Biochemist: The target is a DUF3006 domain-containing protein from the Bacteroidota/Chlorobiota group, possibly a single domain of it: MRLTDMEIGETYVATRSFHDDNGTLVLVGDHFTLEKIAPSGGTFAMAFEEETLYLDEERQSEIVEHVDRFLRLA

The starting design is a 75-residue minibinder: SLREEALRILEEVFSIHVEGGFTRDQAREVLGVILSRVLSNIDKYDSEAAIVAAIENLKEQVRVKVEAQRERARQ

Modelled complex:
């Protein structure tokens, strides 16, 4: 499941810990309700109600290409 | 020393997770994430004190998140 396959309005929960491109920390159990996906120059701004995560296609390639390994539907 | 201070803070992060109900593997994973964050920016720190402060800040982020999750679970 690619990052861009995530559904607007759905709530996800982290199943792995990670940090985004700006160093924002995500812990297992953190909840994310998706409001918008904004691509810009190979980086995705994932706007959640809780916070915005910035994920780069190269630097966070595993998360971008396999988001189901890190987030699941709540 | 930097090493001693960093280890003390990371031990606190580990303890915060275990007391928060996380598995030891999950607690260890967060230590790796913090180290990855710090190491990826190592050239941007002006001093050993700045590195310690960054790790302390990440520890406080962990504390806030773990506490929020525990509050959610109490309901």
């Amino acid at each position: 499941m690619r990052l861009t396959d995530m559904e607007i309005g759905e709530t996800y929960v982290a199943t792995r810990s990670f940090h985004d491109d700006n160093g924002t920390l995500v812990l297992v159990g953190d909840h994310f309700t998706l409001e918008k996906i904004a691509p810009s120059g190979g980086t995705f701004a994932m706007a959640f109600e809780e916070e915005t995560l910035y994920l780069d296609e190269e630097r966070q390639s595993e998360i971008v290409e396999h988001v189901d390994r890190f987030l699941r539907l709540a | 020393s930097l090493r001693e201070e960093a280890l003390r803070i990371l031990e606190e992060v580990f303890s915060i997770h275990v007391e928060g109900g996380f598995t030891r593997d999950q607690a260890r994973e967060v230590l790796g994430v913090i180290l990855s964050r710090v190491l990826s920016n190592i050239d941007k720190y002006d001093s050993e004190a700045a590195i310690v402060a960054a790790i302390e800040n990440l520890k406080e982020q962990v504390r806030v998140k773990v506490e929020a999750q525990r509050e959610r679970a109490r309901q």

How does it sit?

Structural biologist: All the structures and outcomes here are computed, not measured in experiments. The binder lays helices 2 and 3 across the target's strands and loops. On helix 2, Glu29 forms a salt bridge with target Arg16, while Val33, Ser36 and Arg37 gather around target His19. On helix 3, Lys65 pairs with target Asp30 and Glu51, and Gln69 hydrogen-bonds to target Asp30. Phe22, in a binder loop, rests on target Val28.

Biochemist: Binder Arg37 lies against target His19 and Gly23. What does Arg37Asn do?

Structural biologist: Predicted binding is improved, and this mutant becomes the parent. Asn37 stays on target His19 and adds a hydrogen bond to the Gly23 backbone. A neutral amide may suit this spot better than a flexible, charged side chain.

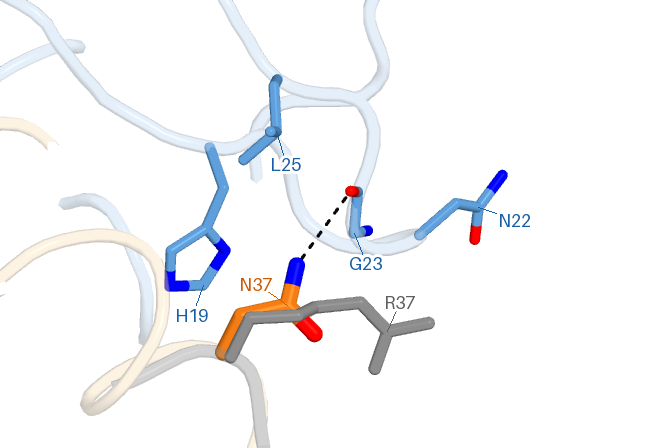
Binder Arg37Asn, with the old side chain gray, the new one orange, and target His19, Asn22, Gly23 and Leu25 blue. Only one of the repeated predictions is pictured each time, with dashes for its possible hydrogen bonds; the text goes by what most predictions agree on, which may be fewer bonds.

Biochemist: Besides its salt bridges, binder Lys65 touches target Leu25 and Leu27 and hydrogen-bonds to the Leu25 backbone. What about Lys65Arg?

Structural biologist: It is predicted to be damaging, so lysine stays. Arginine keeps the salt bridges and backbone bond but stops packing against target Leu25. Its broad, flat tip probably fits less well, despite the same charge.

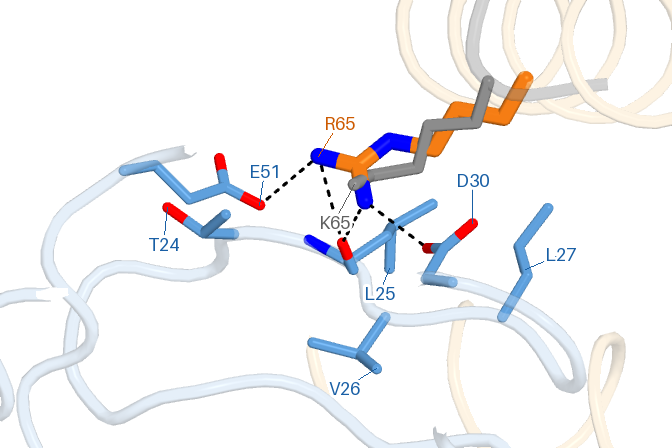
Binder Lys65Arg near target Leu25, Leu27, Asp30 and Glu51.

Biochemist: Take Phe22Leu, Asn37Arg and Arg72Lys together. Phe22 touches target Val28, Asn37 meets target His19 and Gly23, and Arg72 lies on target His31.

Structural biologist: Predicted binding is greatly reduced, and the parent stands. The mutant has no reliable placement on the target, so its contacts cannot tell us which mutation is responsible.

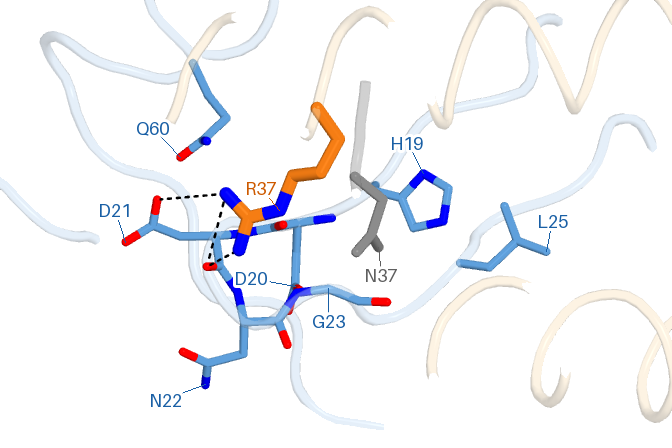
Binder Asn37Arg near target His19, Asn22 and Gly23.

Biochemist: What of Val33Gln, Ser40Leu and Val66Gln? Val33 sits on target Ser17, Phe18 and His19, whereas Ser40 only grazes target His19, and Val66 target Leu27.

Structural biologist: The combination is predicted to be very damaging and is dropped. Gln33 hydrogen-bonds to target His19, while Leu40 and Gln66 remain peripheral. Binder Ser36 loses its own bond to that histidine, and binder Glu29 loses its packing on target Arg16 and Ser17. New hydrogen bonds may come at the expense of existing ones, though no mutation is isolated here.

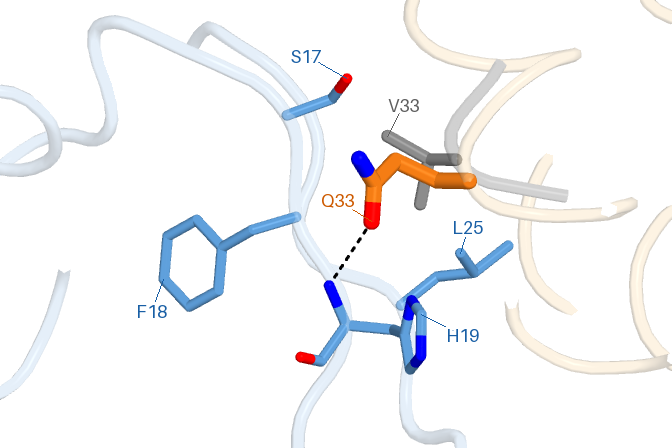
Binder Val33Gln with target Ser17, Phe18, His19 and Leu25.

Biochemist: Binder Glu56, on helix 3, has no lasting contact with the target. How does Glu56Gln fare?

Structural biologist: Predicted binding is essentially unchanged, and the parent keeps glutamate. Glutamine does not engage the target either, which probably explains the tolerance.

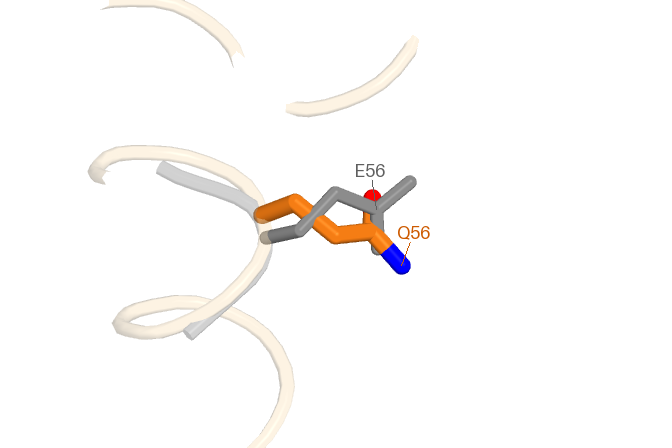
Binder Glu56Gln, with no target residue near enough to draw.

Biochemist: On the same helix, Leu58 leans on target Leu25. And Leu58Gly?

Structural biologist: That sharply reduces predicted binding, so leucine stays. Glycine scarcely reaches target Leu25. Binder Asn37 also loses its bond to target Gly23, and binder Glu29 its packing on target Arg16. Glycine likely both leaves a hydrophobic gap and loosens the helix.

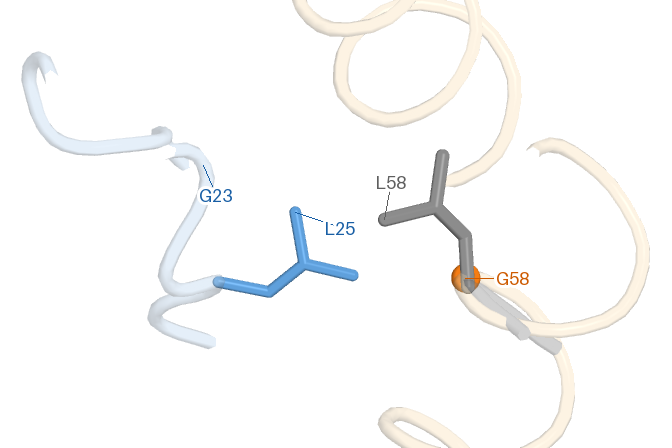
Binder Leu58Gly beside target Gly23 and Leu25.

Biochemist: Binder Gln61, a turn along, just brushes target Gly23, Thr24 and Leu25. What happens with Gln61Leu?

Structural biologist: Predicted binding is reduced, and the mutant is set aside. Binder Leu61 and Val33 now pack against target Leu25, but binder Leu58 no longer does, and Lys65 loses its salt bridge to target Glu51. The new leucine seems to compete for a surface already covered.

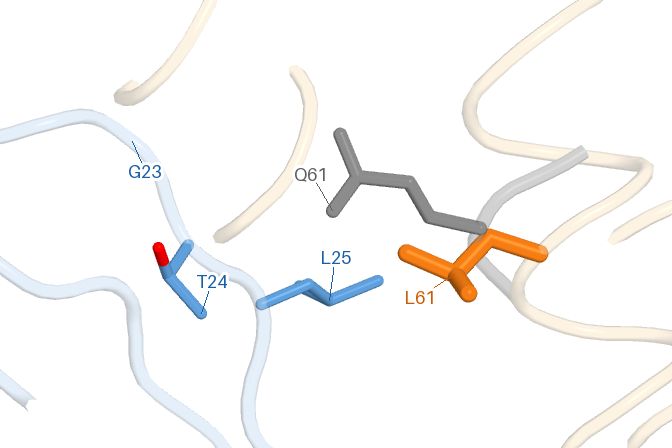
Binder Gln61Leu beside target Gly23, Thr24 and Leu25.

Biochemist: Consider Val33His, Lys65Ile and Gln69His. Val33 covers target Ser17 to His19, and Lys65 bridges target Asp30 and Glu51. Gln69 touches target Gly29 and bonds to the target's Asp30 and Val28 backbone.

Structural biologist: Together they are predicted to be severely damaging, and none is kept. No credible bound arrangement emerges. Losing the charge that faces the target's acids is a plausible cause, but the mutations cannot be separated.

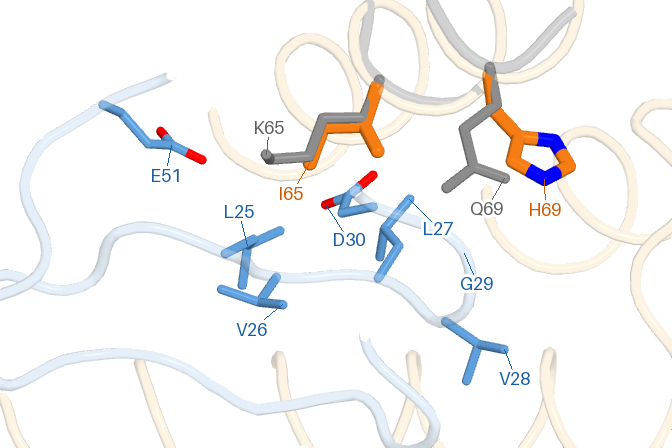
Binder Lys65Ile and Gln69His, overlaid on the parent's pose, near target Leu27, Val28, Asp30 and Glu51.

Biochemist: What about Lys65Asn alone, facing those same acids?

Structural biologist: Predicted binding is greatly reduced, so Lys65 remains. The binder's position becomes uncertain. Asparagine is polar, but it is uncharged and probably too short to reach lysine's partners.

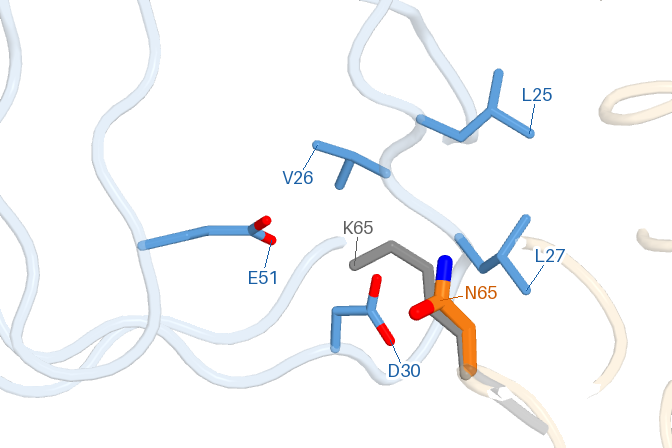
Binder Lys65Asn, overlaid on the parent's pose, near target Leu25, Asp30 and Glu51.

Biochemist: And His17Leu, Arg24Glu and Arg28Leu? Binder His17, on helix 1, contacts target Leu27, while neither helix 2 arginine steadily touches the target.

Structural biologist: This set is predicted to be highly damaging and is discarded. The mutant cannot be placed with confidence. Replacing the histidine could matter, as could making the binder more negative against an acidic target.

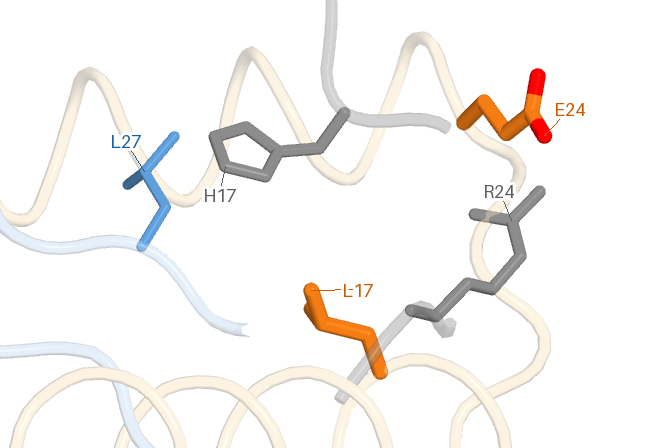
Binder His17Leu and Arg24Glu, overlaid on the parent's pose, with target Leu27.

Biochemist: Binder Gln69 bonds to the target's Val28 backbone and Asp30. What does Gln69Val give?

Structural biologist: Reduced predicted binding, so glutamine stays. Valine still touches target Gly29, but its side chain cannot hydrogen-bond, and binder Lys65 loses its bridge to target Glu51. The amide probably helps hold this polar cluster together.

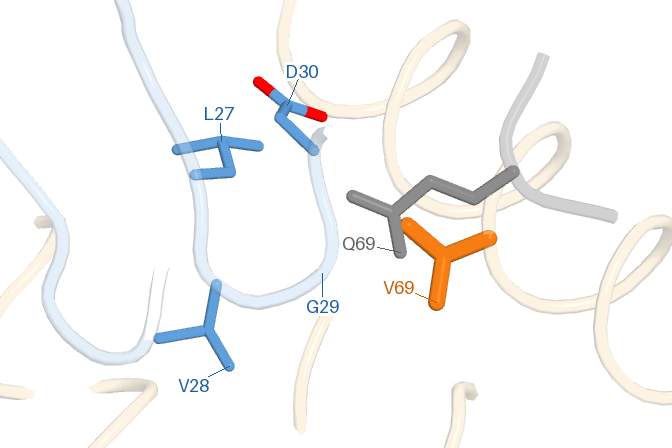
Binder Gln69Val with target Leu27, Val28, Gly29 and Asp30.

Biochemist: How about Lys65Glu, at the lysine that pairs with target Asp30 and Glu51?

Structural biologist: It is predicted to be very damaging, and the parent is retained. There is no dependable pose to inspect, but a carboxylate would be expected to repel those acids.

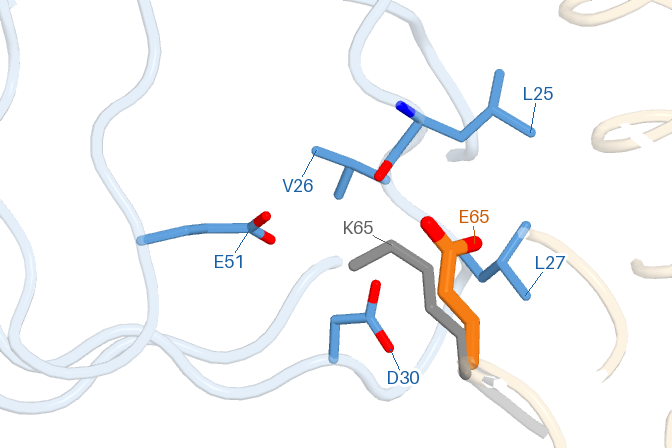
Binder Lys65Glu, overlaid on the parent's pose, near target Leu27, Asp30 and Glu51.

Biochemist: What does Phe22Leu do by itself, where the binder's loop meets target Val28?

Structural biologist: Predicted binding is steeply reduced, and phenylalanine stays. The mutant finds no convincing position, suggesting that leucine cannot replace the ring's reach or its support of the loop. This mutation could be enough to explain the earlier result with Asn37Arg and Arg72Lys.

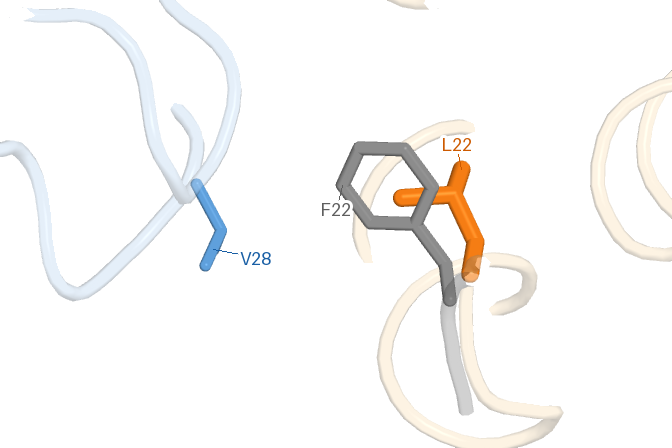
Binder Phe22Leu beside target Val28.

Biochemist: Back to binder His17, against target Leu27. What about His17Tyr?

Structural biologist: The swap is predicted to be strongly damaging and is not adopted. Yet tyrosine keeps the contact with target Leu27 and adds a hydrogen bond to the Val28 backbone. The contacts do not explain this result.

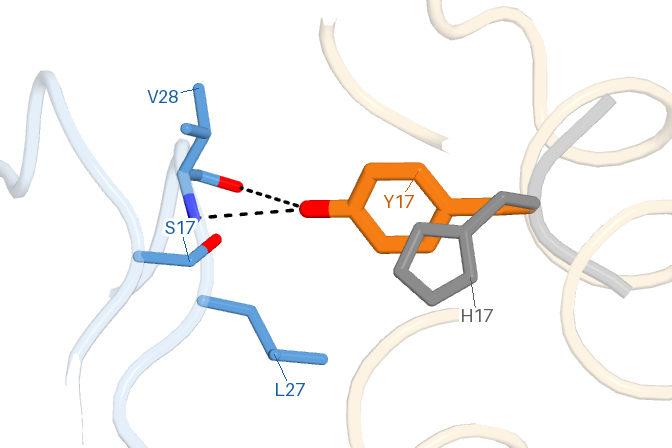
Binder His17Tyr with target Ser17, Leu27 and Val28.

Biochemist: Binder Lys65 runs past target Leu25 and Leu27 on its way to the acids. How does Lys65Tyr do?

Structural biologist: Predicted binding is greatly reduced, leaving the parent as it is. No trustworthy complex results. A rigid, neutral ring cannot form the salt bridges and may crowd the site.

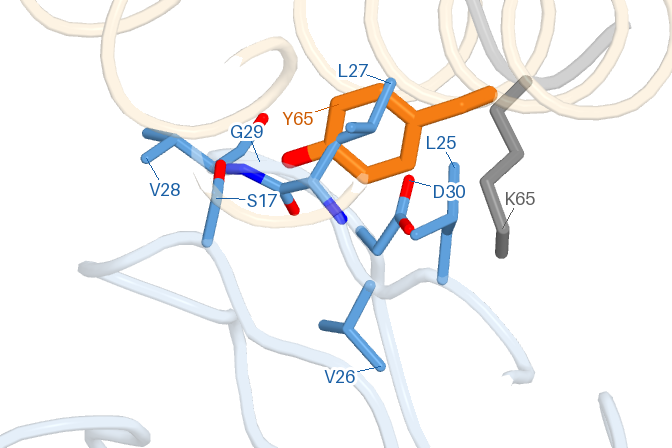
Binder Lys65Tyr, overlaid on the parent's pose, near target Leu25, Leu27 and Asp30.

Biochemist: Take Leu2Phe, Gln26Glu and Asn37Thr. Leu2 has no steady target contact, Gln26 rests on target Val28, and Asn37 touches target His19 and bonds to the Gly23 backbone.

Structural biologist: The trio is predicted to be advantageous, and all three enter the parent. Phe2 stays out of the interface, Glu26 still meets target Val28, and Thr37 touches target His19 and Gly23 without the backbone bond. Elsewhere in the binder, Gln61 now bonds to the target's Gly23 backbone, Lys65 packs against target Asp30, and Glu29 loses its packing on target Arg16. A small resettling may be behind the gain, but no single mutation can be credited.

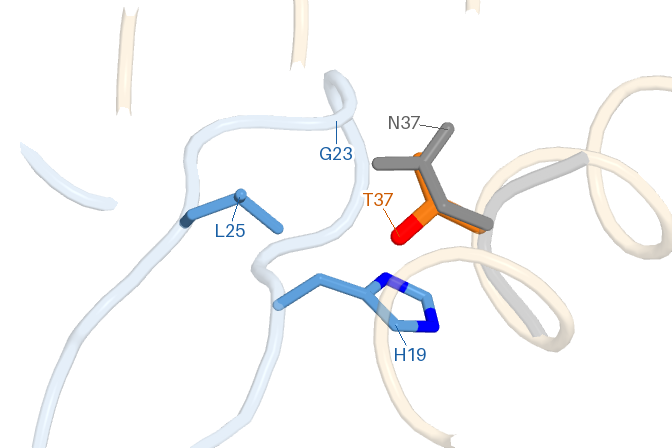
Binder Asn37Thr with target His19, Gly23 and Leu25.

Biochemist: With binder Thr37 now on target His19 and Gly23, what does Thr37Tyr do?

Structural biologist: It improves predicted binding and is carried forward. Tyr37 keeps those contacts and reaches target Asn22, packing against it and hydrogen-bonding to its backbone. Binder Glu29 regains its packing on target Arg16, though Val62 leaves target Leu27 and Lys65 stops packing on target Asp30. The ring probably covers more of this target turn while presenting its hydroxyl to the backbone.

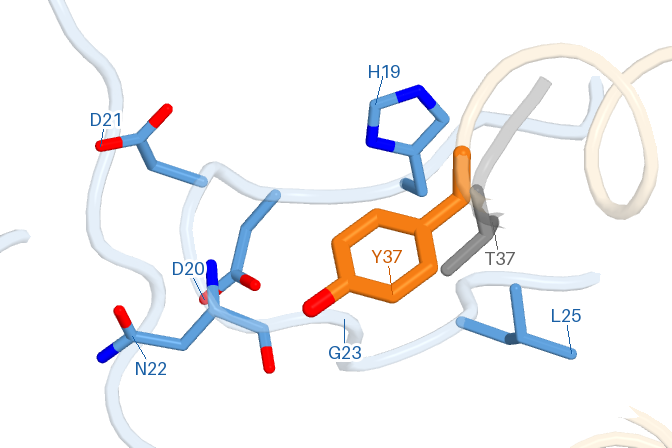
Binder Thr37Tyr with target His19, Asn22 and Gly23.

Biochemist: In this parent, Phe22 still rests on target Val28. What does Phe22Leu do here?

Structural biologist: Predicted binding is again greatly reduced, so phenylalanine is kept. Leu22 makes no persistent target contact. Binder Glu26 comes off target Val28, and Glu29 loses its packing and salt bridge with target Arg16. The ring appears to seat this whole edge of the interface.

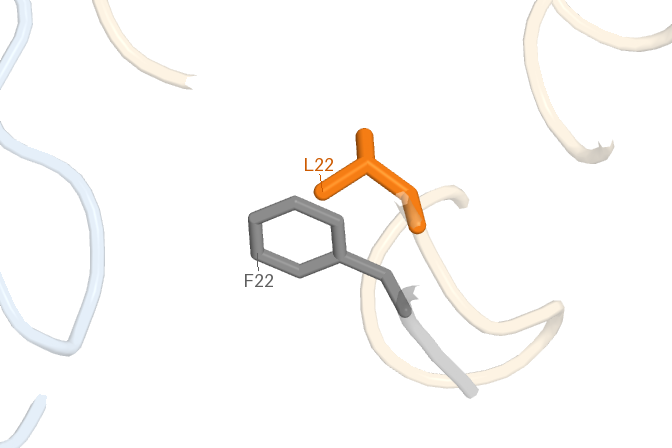
Binder Phe22Leu, with the parent overlaid on the mutant's pose and no target residue near enough to draw.

Biochemist: Which design comes out best overall?

Structural biologist: The one carrying Leu2Phe, Gln26Glu and Arg37Tyr relative to the start. Its predicted binding is greatly improved, and its interface is modelled with confidence: SFREEALRILEEVFSIHVEGGFTRDEAREVLGVILSYVLSNIDKYDSEAAIVAAIENLKEQVRVKVEAQRERARQ

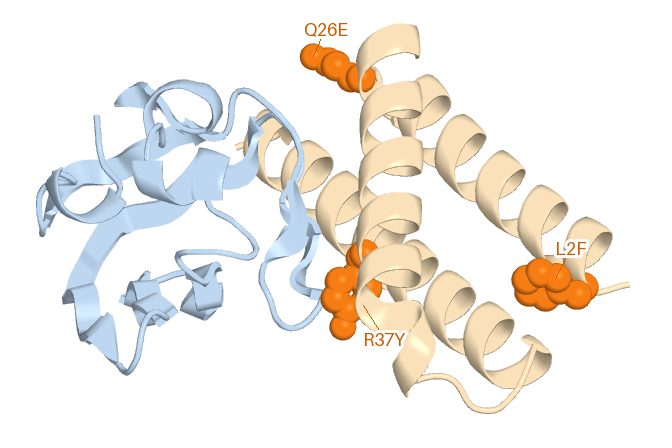
The final complex, with the target pale blue, the binder pale orange and side chains that differ from the start as orange spheres.

Biochemist: So what does this target want from a binder?

Structural biologist: The predictions favor lysine at binder position 65, reaching past the target's leucines to its Asp30 and Glu51, with glutamine at 69 supplying hydrogen bonds nearby. They favor phenylalanine at 22 against target Val28, leucine at 58 against target Leu25, histidine at 17, and tyrosine at 37 over target His19, Asn22 and Gly23. Binder Glu29, Val33 and Ser36 hold the target's Arg16 to His19 stretch, although none is varied alone.

They disfavor replacing binder Lys65, even with arginine, trimming Phe22 to leucine or Leu58 to glycine, and putting leucine at 61 or valine at 69. Above all, they favor keeping the existing network intact, since an added contact does not by itself improve predicted binding.